Editing a minibinder against a TfoX C-terminal domain protein

The starting design is a helical minibinder of 91 residues that lays its third and fourth helices, and the loop between them, against a bacterial TfoX C-terminal domain-containing protein. All the structures and binding effects described here come from computation, not measurement.

Target sequence: MHDELLSLRNLGKTSVQWLHASGIHTAADLRRLGAVSSYRAVKSRGFGASKVLLYAIEGALRDVPWQQLPAPLKEQLNRSLSDERDN

Starting binder: MKKIIKKIEKLVAKVAKKLDDKKLIKKLVKAARELIKMLKKEGTPASLKVAEDIALSIAHLEMTADDPNAEEHLKYFLKGIAKLLKILKNQ

In silico complex, binder last:
């Protein structure tokens, strides 16, 4: 079956499988939730995702390699991730 | 630290010439992990930042290693490592 998420930059089979298992199936789902909420959903399911998945998703939504994300954006993502209410 | 940086530069060049050589890629990752250990032992904010960026690059490479797009991911990994080594050499 063709997989819309697998066509996105930075993402591969493993990360897409984690997203599907977390209820995130389409590019629209990913865009609606955003990188922080999507990453949290994957982590809350117990998958061994490292923080690079957070950056990979943000880059996917922006269609850029995650290595090219500006440092201020990465800092903003990490601040949003540290919101204790979602743990 | 100069020796491990030179080793990694040589491995980056070799991997860039043969992107499907998994043994050579493993050697590069191993050398990069040794550099991370040295940077953490040095412990300055700049060294720790570079160590984190190397570790993130390795994690992404390993997460995508067997995908159809693995060569694209490897190319960005090589470019990223080269930039990080340049930062270290300018310190």
């Amino acid at each position: 079956m063709h997989d819309e998420l697998l066509s996105l930059r930075n993402l591969g089979k493993t990360s897409v499988q984690w997203l599907h298992a977390s209820g995130i199936h389409t590019a629209a789902d990913l865009r609606r939730l955003g990188a922080v909420s999507s990453y949290r959903a994957v982590k809350s399911r117990g998958f061994g995702a490292s923080k690079v998945l957070l950056y990979a998703i943000e880059g996917a939504l922006r269609d850029v390699p995650w290595q090219q994300l500006p440092a201020p954006l990465k800092e903003q993502l990490n601040r949003s991730l540290s919101d204790e209410r979602d743990n | 630290m100069k020796k491990i940086i030179k080793k990694i530069e040589k491995l980056v060049a070799k991997v860039a010439k043969k992107l499907d050589d998994k043994k050579l890629i493993k050697k590069l990752v191993k050398a990069a992990r040794e550099l991370i250990k040295m940077l953490k032992k040095e412990g300055t904010p700049a060294s720790l930042k570079v160590a984190e960026d190397i570790a993130l690059s390795i994690a992404h490479l390993e997460m995508t290693a067997d995908d159809p797009n693995a060569e694209e991911h490897l190319k960005y990994f090589l470019k990223g490592i080269a930039k990080l080594l340049k930062i270290l050499k300018n310190q």

On the binder's third helix, Leu56 rests against the target's Lys51, Val52, Tyr55 and Trp66. Binder His60 also meets target Val52 and Trp66, and hydrogen-bonds to that tryptophan and to the backbone of target Asn10. Binder Met63 lies against target Thr14, Ser15 and Trp18, while binder Lys49 sits near another positive charge, the target's Lys74.

In the binder's loop, Asp67 touches target Gly12 and Lys13, with a hydrogen bond to the latter's backbone. On its fourth helix, Glu72 forms a salt bridge with target Arg9, His73 leans on target Asn10, and Tyr76 covers target Pro65. Each step makes one edit to the template, meaning the best design so far.

The first step is Pro68→Gln, and the thing to know is that it leaves the predicted interaction about the same. This loop proline only grazes target Lys13, and glutamine finds no lasting contact, so there seems to be little at stake. The template keeps proline.

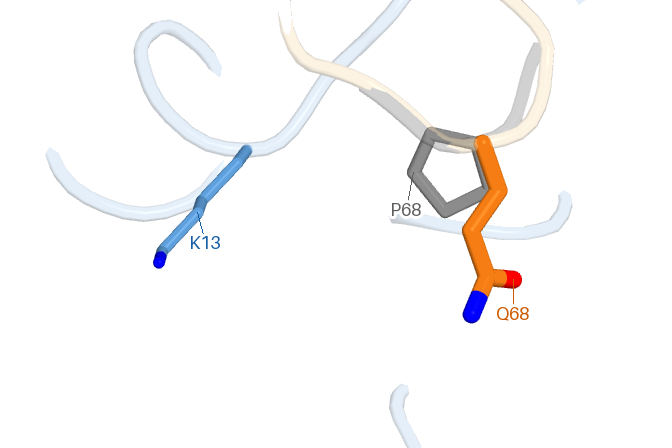
Pro68→Gln beside target Lys13, with the old side chain in gray, the new one in orange and the target in blue. Throughout, dashed lines are the polar contacts of just the one model drawn; the text counts only contacts that most of the models share.

For Lys18→Arg, predicted binding is steady. Both side chains are positive, and neither keeps in touch with the target from this binder loop. Elsewhere, binder Asp67 loses its packing against target Lys13, at no evident cost. The edit is not carried forward.

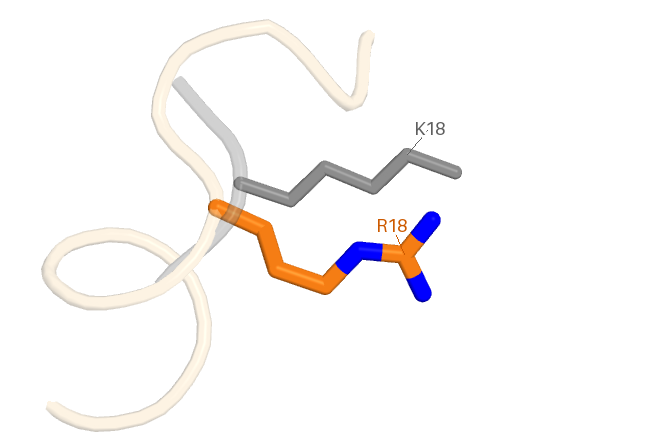
Lys18→Arg, with no target residue near enough to draw.

Next is Ala82→Lys, and the computed verdict is neutral. Although this position is on the binder's fourth helix, neither the small alanine nor the long, charged lysine makes a consistent contact with the target. Alanine stays.

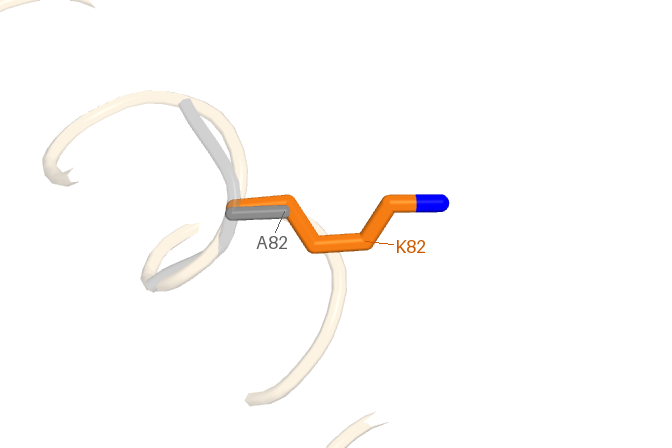
Ala82→Lys, with no target residue within drawing range.

If Tyr76→Glu is introduced, binding is expected to weaken. Tyrosine's ring lies against target Pro65, a common and favorable pairing, whereas glutamate gives that up and only brushes target Gln67. Binder Asp67 also loses its packing against target Lys13, but that happened harmlessly with Lys18→Arg, so the missing proline contact is the likelier cause. The template is unchanged.

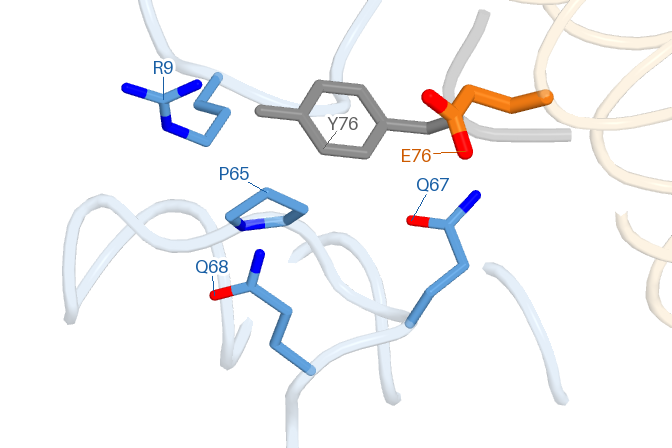
Tyr76→Glu among target Arg9, Pro65, Gln67 and Gln68.

Against the template, His73→Ser likely loses on predicted binding. Histidine reaches Asn10 in a target loop, and serine, probably too short, holds no contact. A hydrogen bond appears between binder Asn69 and the backbone of target Leu11, but apparently does not make up the difference. Histidine stays.

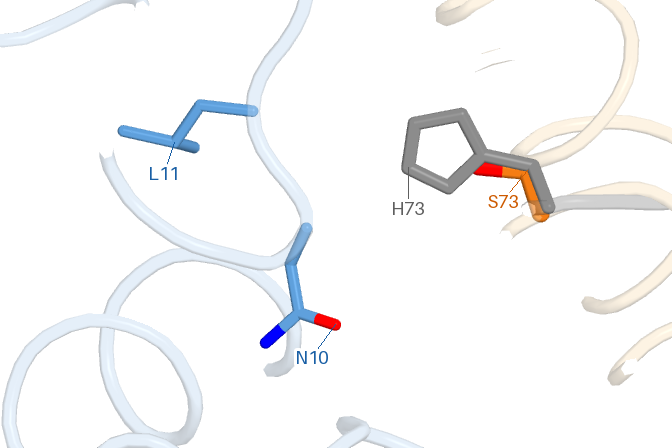
His73→Ser next to target Asn10 and Leu11.

The Ala59→Glu variant is predicted to engage the target far more strongly than the template does. From the third helix, alanine only skims target Ser50 and Val52. Glutamate is long enough to use both, accepting a hydrogen bond from the serine and lying against the valine.

Elsewhere, binder Asp53 gains a salt bridge with target Lys74, and binder Met63 loses touch with target Ser15. The improvement plausibly reflects both the closer local fit and the new charge pair. This variant becomes the template.

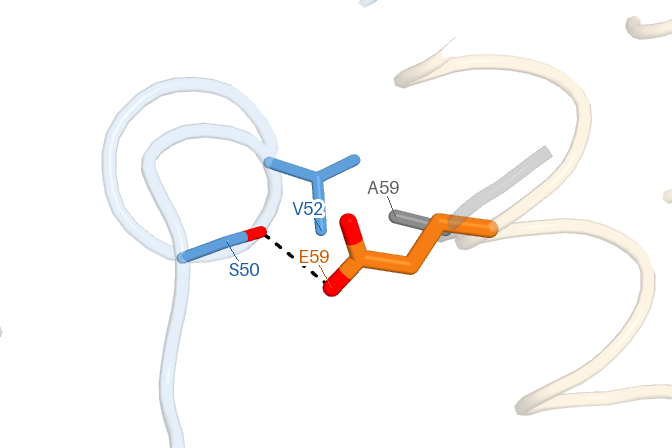
Ala59→Glu with target Ser50 and Val52.

The thing to know about Tyr76→Asp is that it strengthens the modelled interaction. Aspartate keeps tyrosine's contact with target Pro65 and adds a salt bridge to target Arg9. Glutamate carries the same charge but did neither, which suggests that the shorter side chain places its carboxylate better. The comparison is imperfect, because glutamate was tried before Glu59 was in the binder. The template now carries both Glu59 and Asp76.

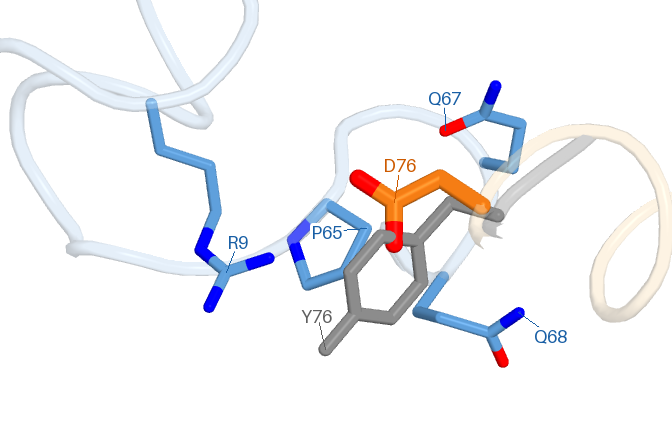
Tyr76→Asp among target Arg9, Pro65, Gln67 and Gln68.

For His60→Arg, predicted binding is far lower. Histidine fits against target Val52 and Trp66 while hydrogen-bonding to Trp66 and the Asn10 backbone. With arginine, the binder cannot be placed reliably on the target, so there are no new contacts to interpret. A long, positive side chain may simply not fit this central spot. The edit is dropped.

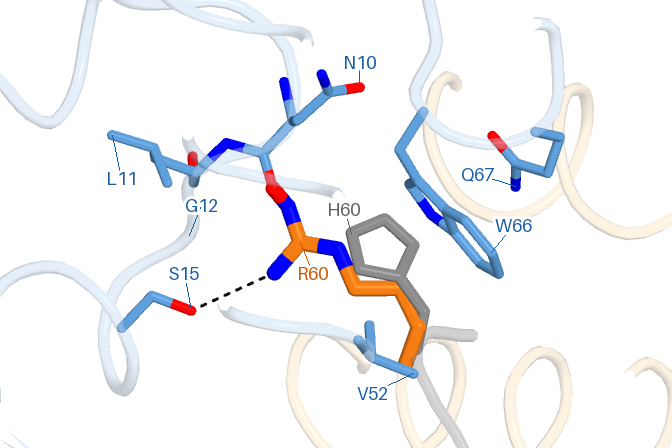
His60→Arg with target residues including Asn10, Val52 and Trp66.

The next step is Asp53→Tyr, and the computed verdict is a loss. Tyrosine still touches target Lys74 from the third helix, but a neutral ring cannot form aspartate's salt bridge. Contact alone seems a poor substitute for opposite charge, and the template keeps aspartate.

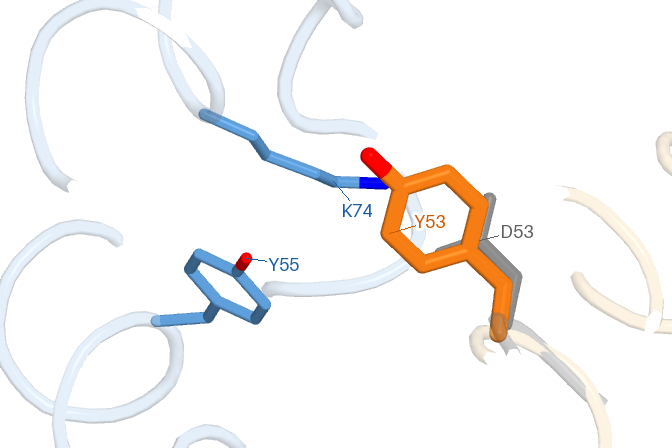
Asp53→Tyr near target Tyr55 and Lys74.

If Asp53→Lys goes into the binder, binding is expected to weaken. The salt bridge to target Lys74 disappears, and the new lysine, which shares that residue's charge, settles on no partner. Both replacements at this position point to the value of a negative charge, so aspartate remains.

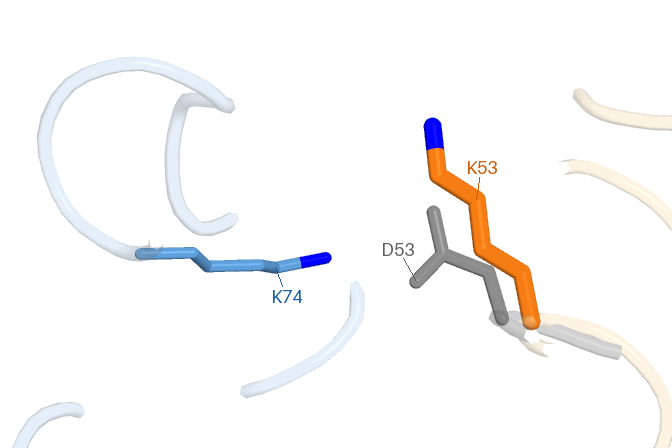
Asp53→Lys near target Lys74.

Against the template, His60→Asp likely ties on predicted binding. Aspartate retains the contacts with target Val52 and Trp66, including the hydrogen bond to the tryptophan. The bond to the target's Asn10 backbone goes, as does binder Ser57's contact with Trp66, with no clear net penalty. Taken with the arginine result, this suggests that a compact hydrogen-bonding side chain matters more than histidine itself. A tie leaves the template as it is.

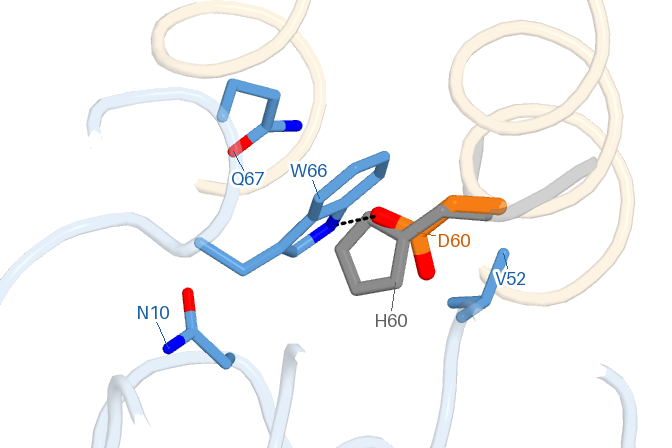
His60→Asp with target Asn10, Val52, Trp66 and Gln67.

The Leu56→Ser variant is modelled as engaging the target less strongly than the template does. Leucine spans a hydrophobic patch made of target Val52, Tyr55 and Trp66, while the small, polar serine reaches only the tryptophan. Binder Lys49 also comes close to target Lys74 again, which may add repulsion to the lost packing. Leucine stays.

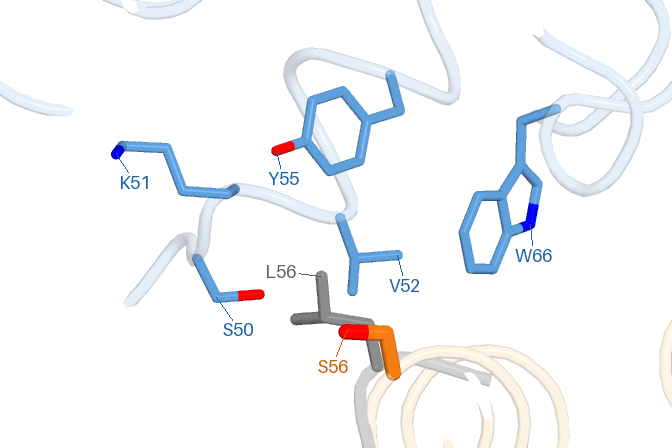
Leu56→Ser facing target Ser50, Lys51, Val52, Tyr55 and Trp66.

What to know about Leu56→Tyr is that it leaves the predicted interaction roughly unchanged. Tyrosine covers the same patch as leucine and also reaches target Lys51. The position appears to need enough nonpolar surface, whether aliphatic or aromatic, and the extra reach brings no clear benefit. The template keeps leucine.

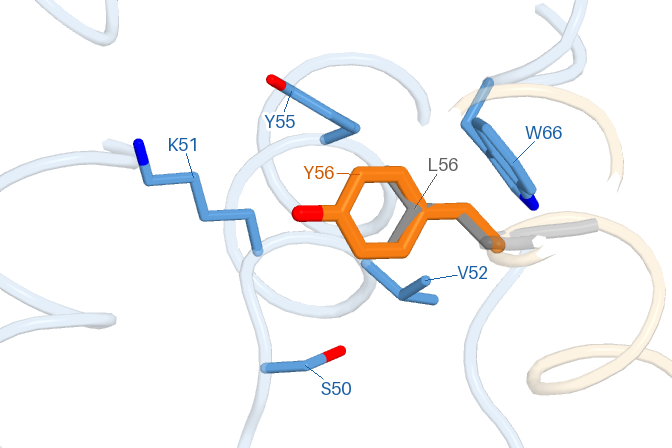
Leu56→Tyr facing target Ser50, Lys51, Val52, Tyr55 and Trp66.

For Ser57→Met, computed binding is much lower. Serine sits against target Trp66 from the third helix, and methionine keeps that contact while adding target Gln67. The contacts alone do not explain the drop, though a larger side chain may crowd a closely fitting spot. The edit is set aside.

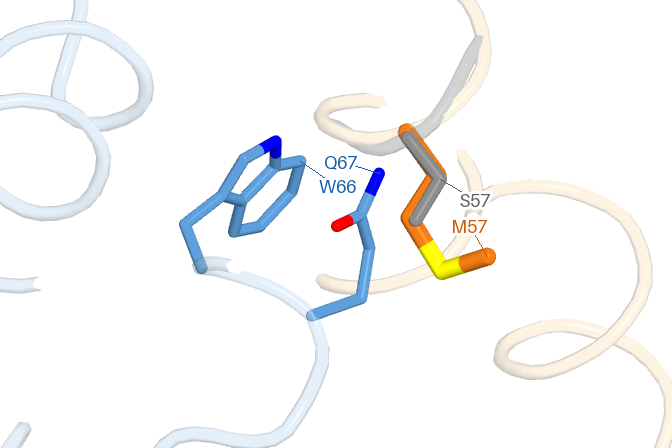
Ser57→Met beside target Trp66 and Gln67.

Then comes Ser57→Trp, and the predicted verdict is a large loss. Tryptophan likewise touches target Trp66 and Gln67, and this time the binder shifts on the target. That fits the idea that there is little room here, and shows that touching more of the target need not help. Serine stays.

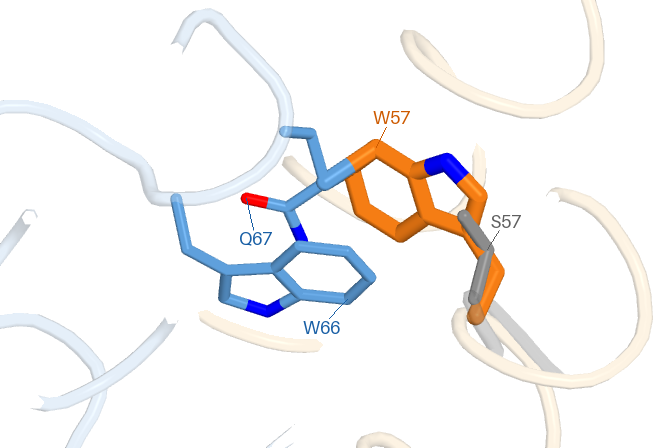
Ser57→Trp beside target Trp66 and Gln67.

If His73→Trp is introduced, binding is expected to weaken sharply. Histidine rests on target Asn10, but the tryptophan variant yields no trustworthy arrangement of the complex, so the cause is uncertain. One reading that fits both edits here is that serine is too small to reach the target loop and tryptophan too large to sit beside it. The template keeps histidine.

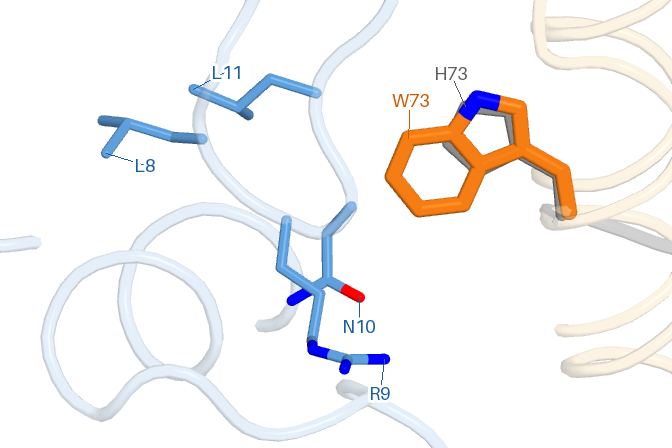
His73→Trp, with the variant laid onto the template's pose, near target Leu8, Arg9, Asn10 and Leu11.

The best design overall is the starting binder with Ala59→Glu and Tyr76→Asp. It is predicted to bind far better than the start, and its interface is modelled with confidence.

Final binder: MKKIIKKIEKLVAKVAKKLDDKKLIKKLVKAARELIKMLKKEGTPASLKVAEDIALSIEHLEMTADDPNAEEHLKDFLKGIAKLLKILKNQ

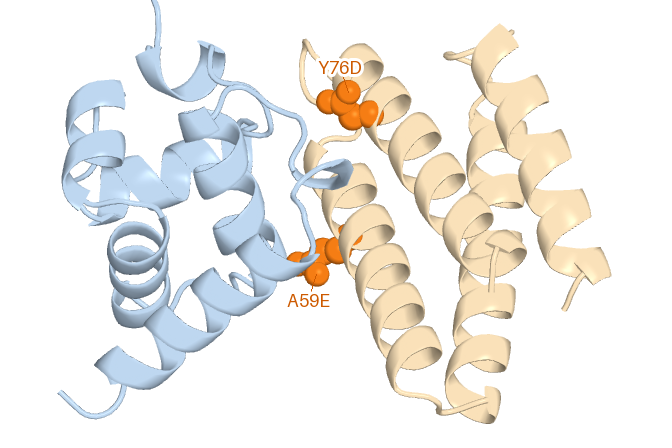
The whole final complex, with the target in pale blue, the binder in pale orange and the changed side chains, Glu59 and Asp76, as orange spheres.

The predictions favor a binder whose third helix covers the target's Val52, Tyr55 and Trp66. That calls for a sizeable hydrophobic side chain at binder position 56, leucine or tyrosine, and a compact one at 60, histidine or aspartate, that can hydrogen-bond to target Trp66. A small serine at 57 and a histidine at 73, against target Asn10, fare better than the alternatives tried. Binder Met63 and Asp67 extend the interface over target Gly12, Lys13, Thr14 and Trp18, though no step tests them.

Around this core, the predictions favor acidic side chains that each reach a specific partner: Glu59 to target Ser50, Asp76 to target Arg9, and Asp53 to target Lys74. Charge alone seems insufficient, given how glutamate at 76 fares in the starting design. The edits to avoid are bulk at 57, arginine at 60 and tryptophan at 73, which bring the largest predicted losses, followed by shrinking 56 or 73 to serine or removing the negative charge at 53. The edits tried at 18, 68 and 82, which have little or no contact with the target in the starting design, make no clear difference.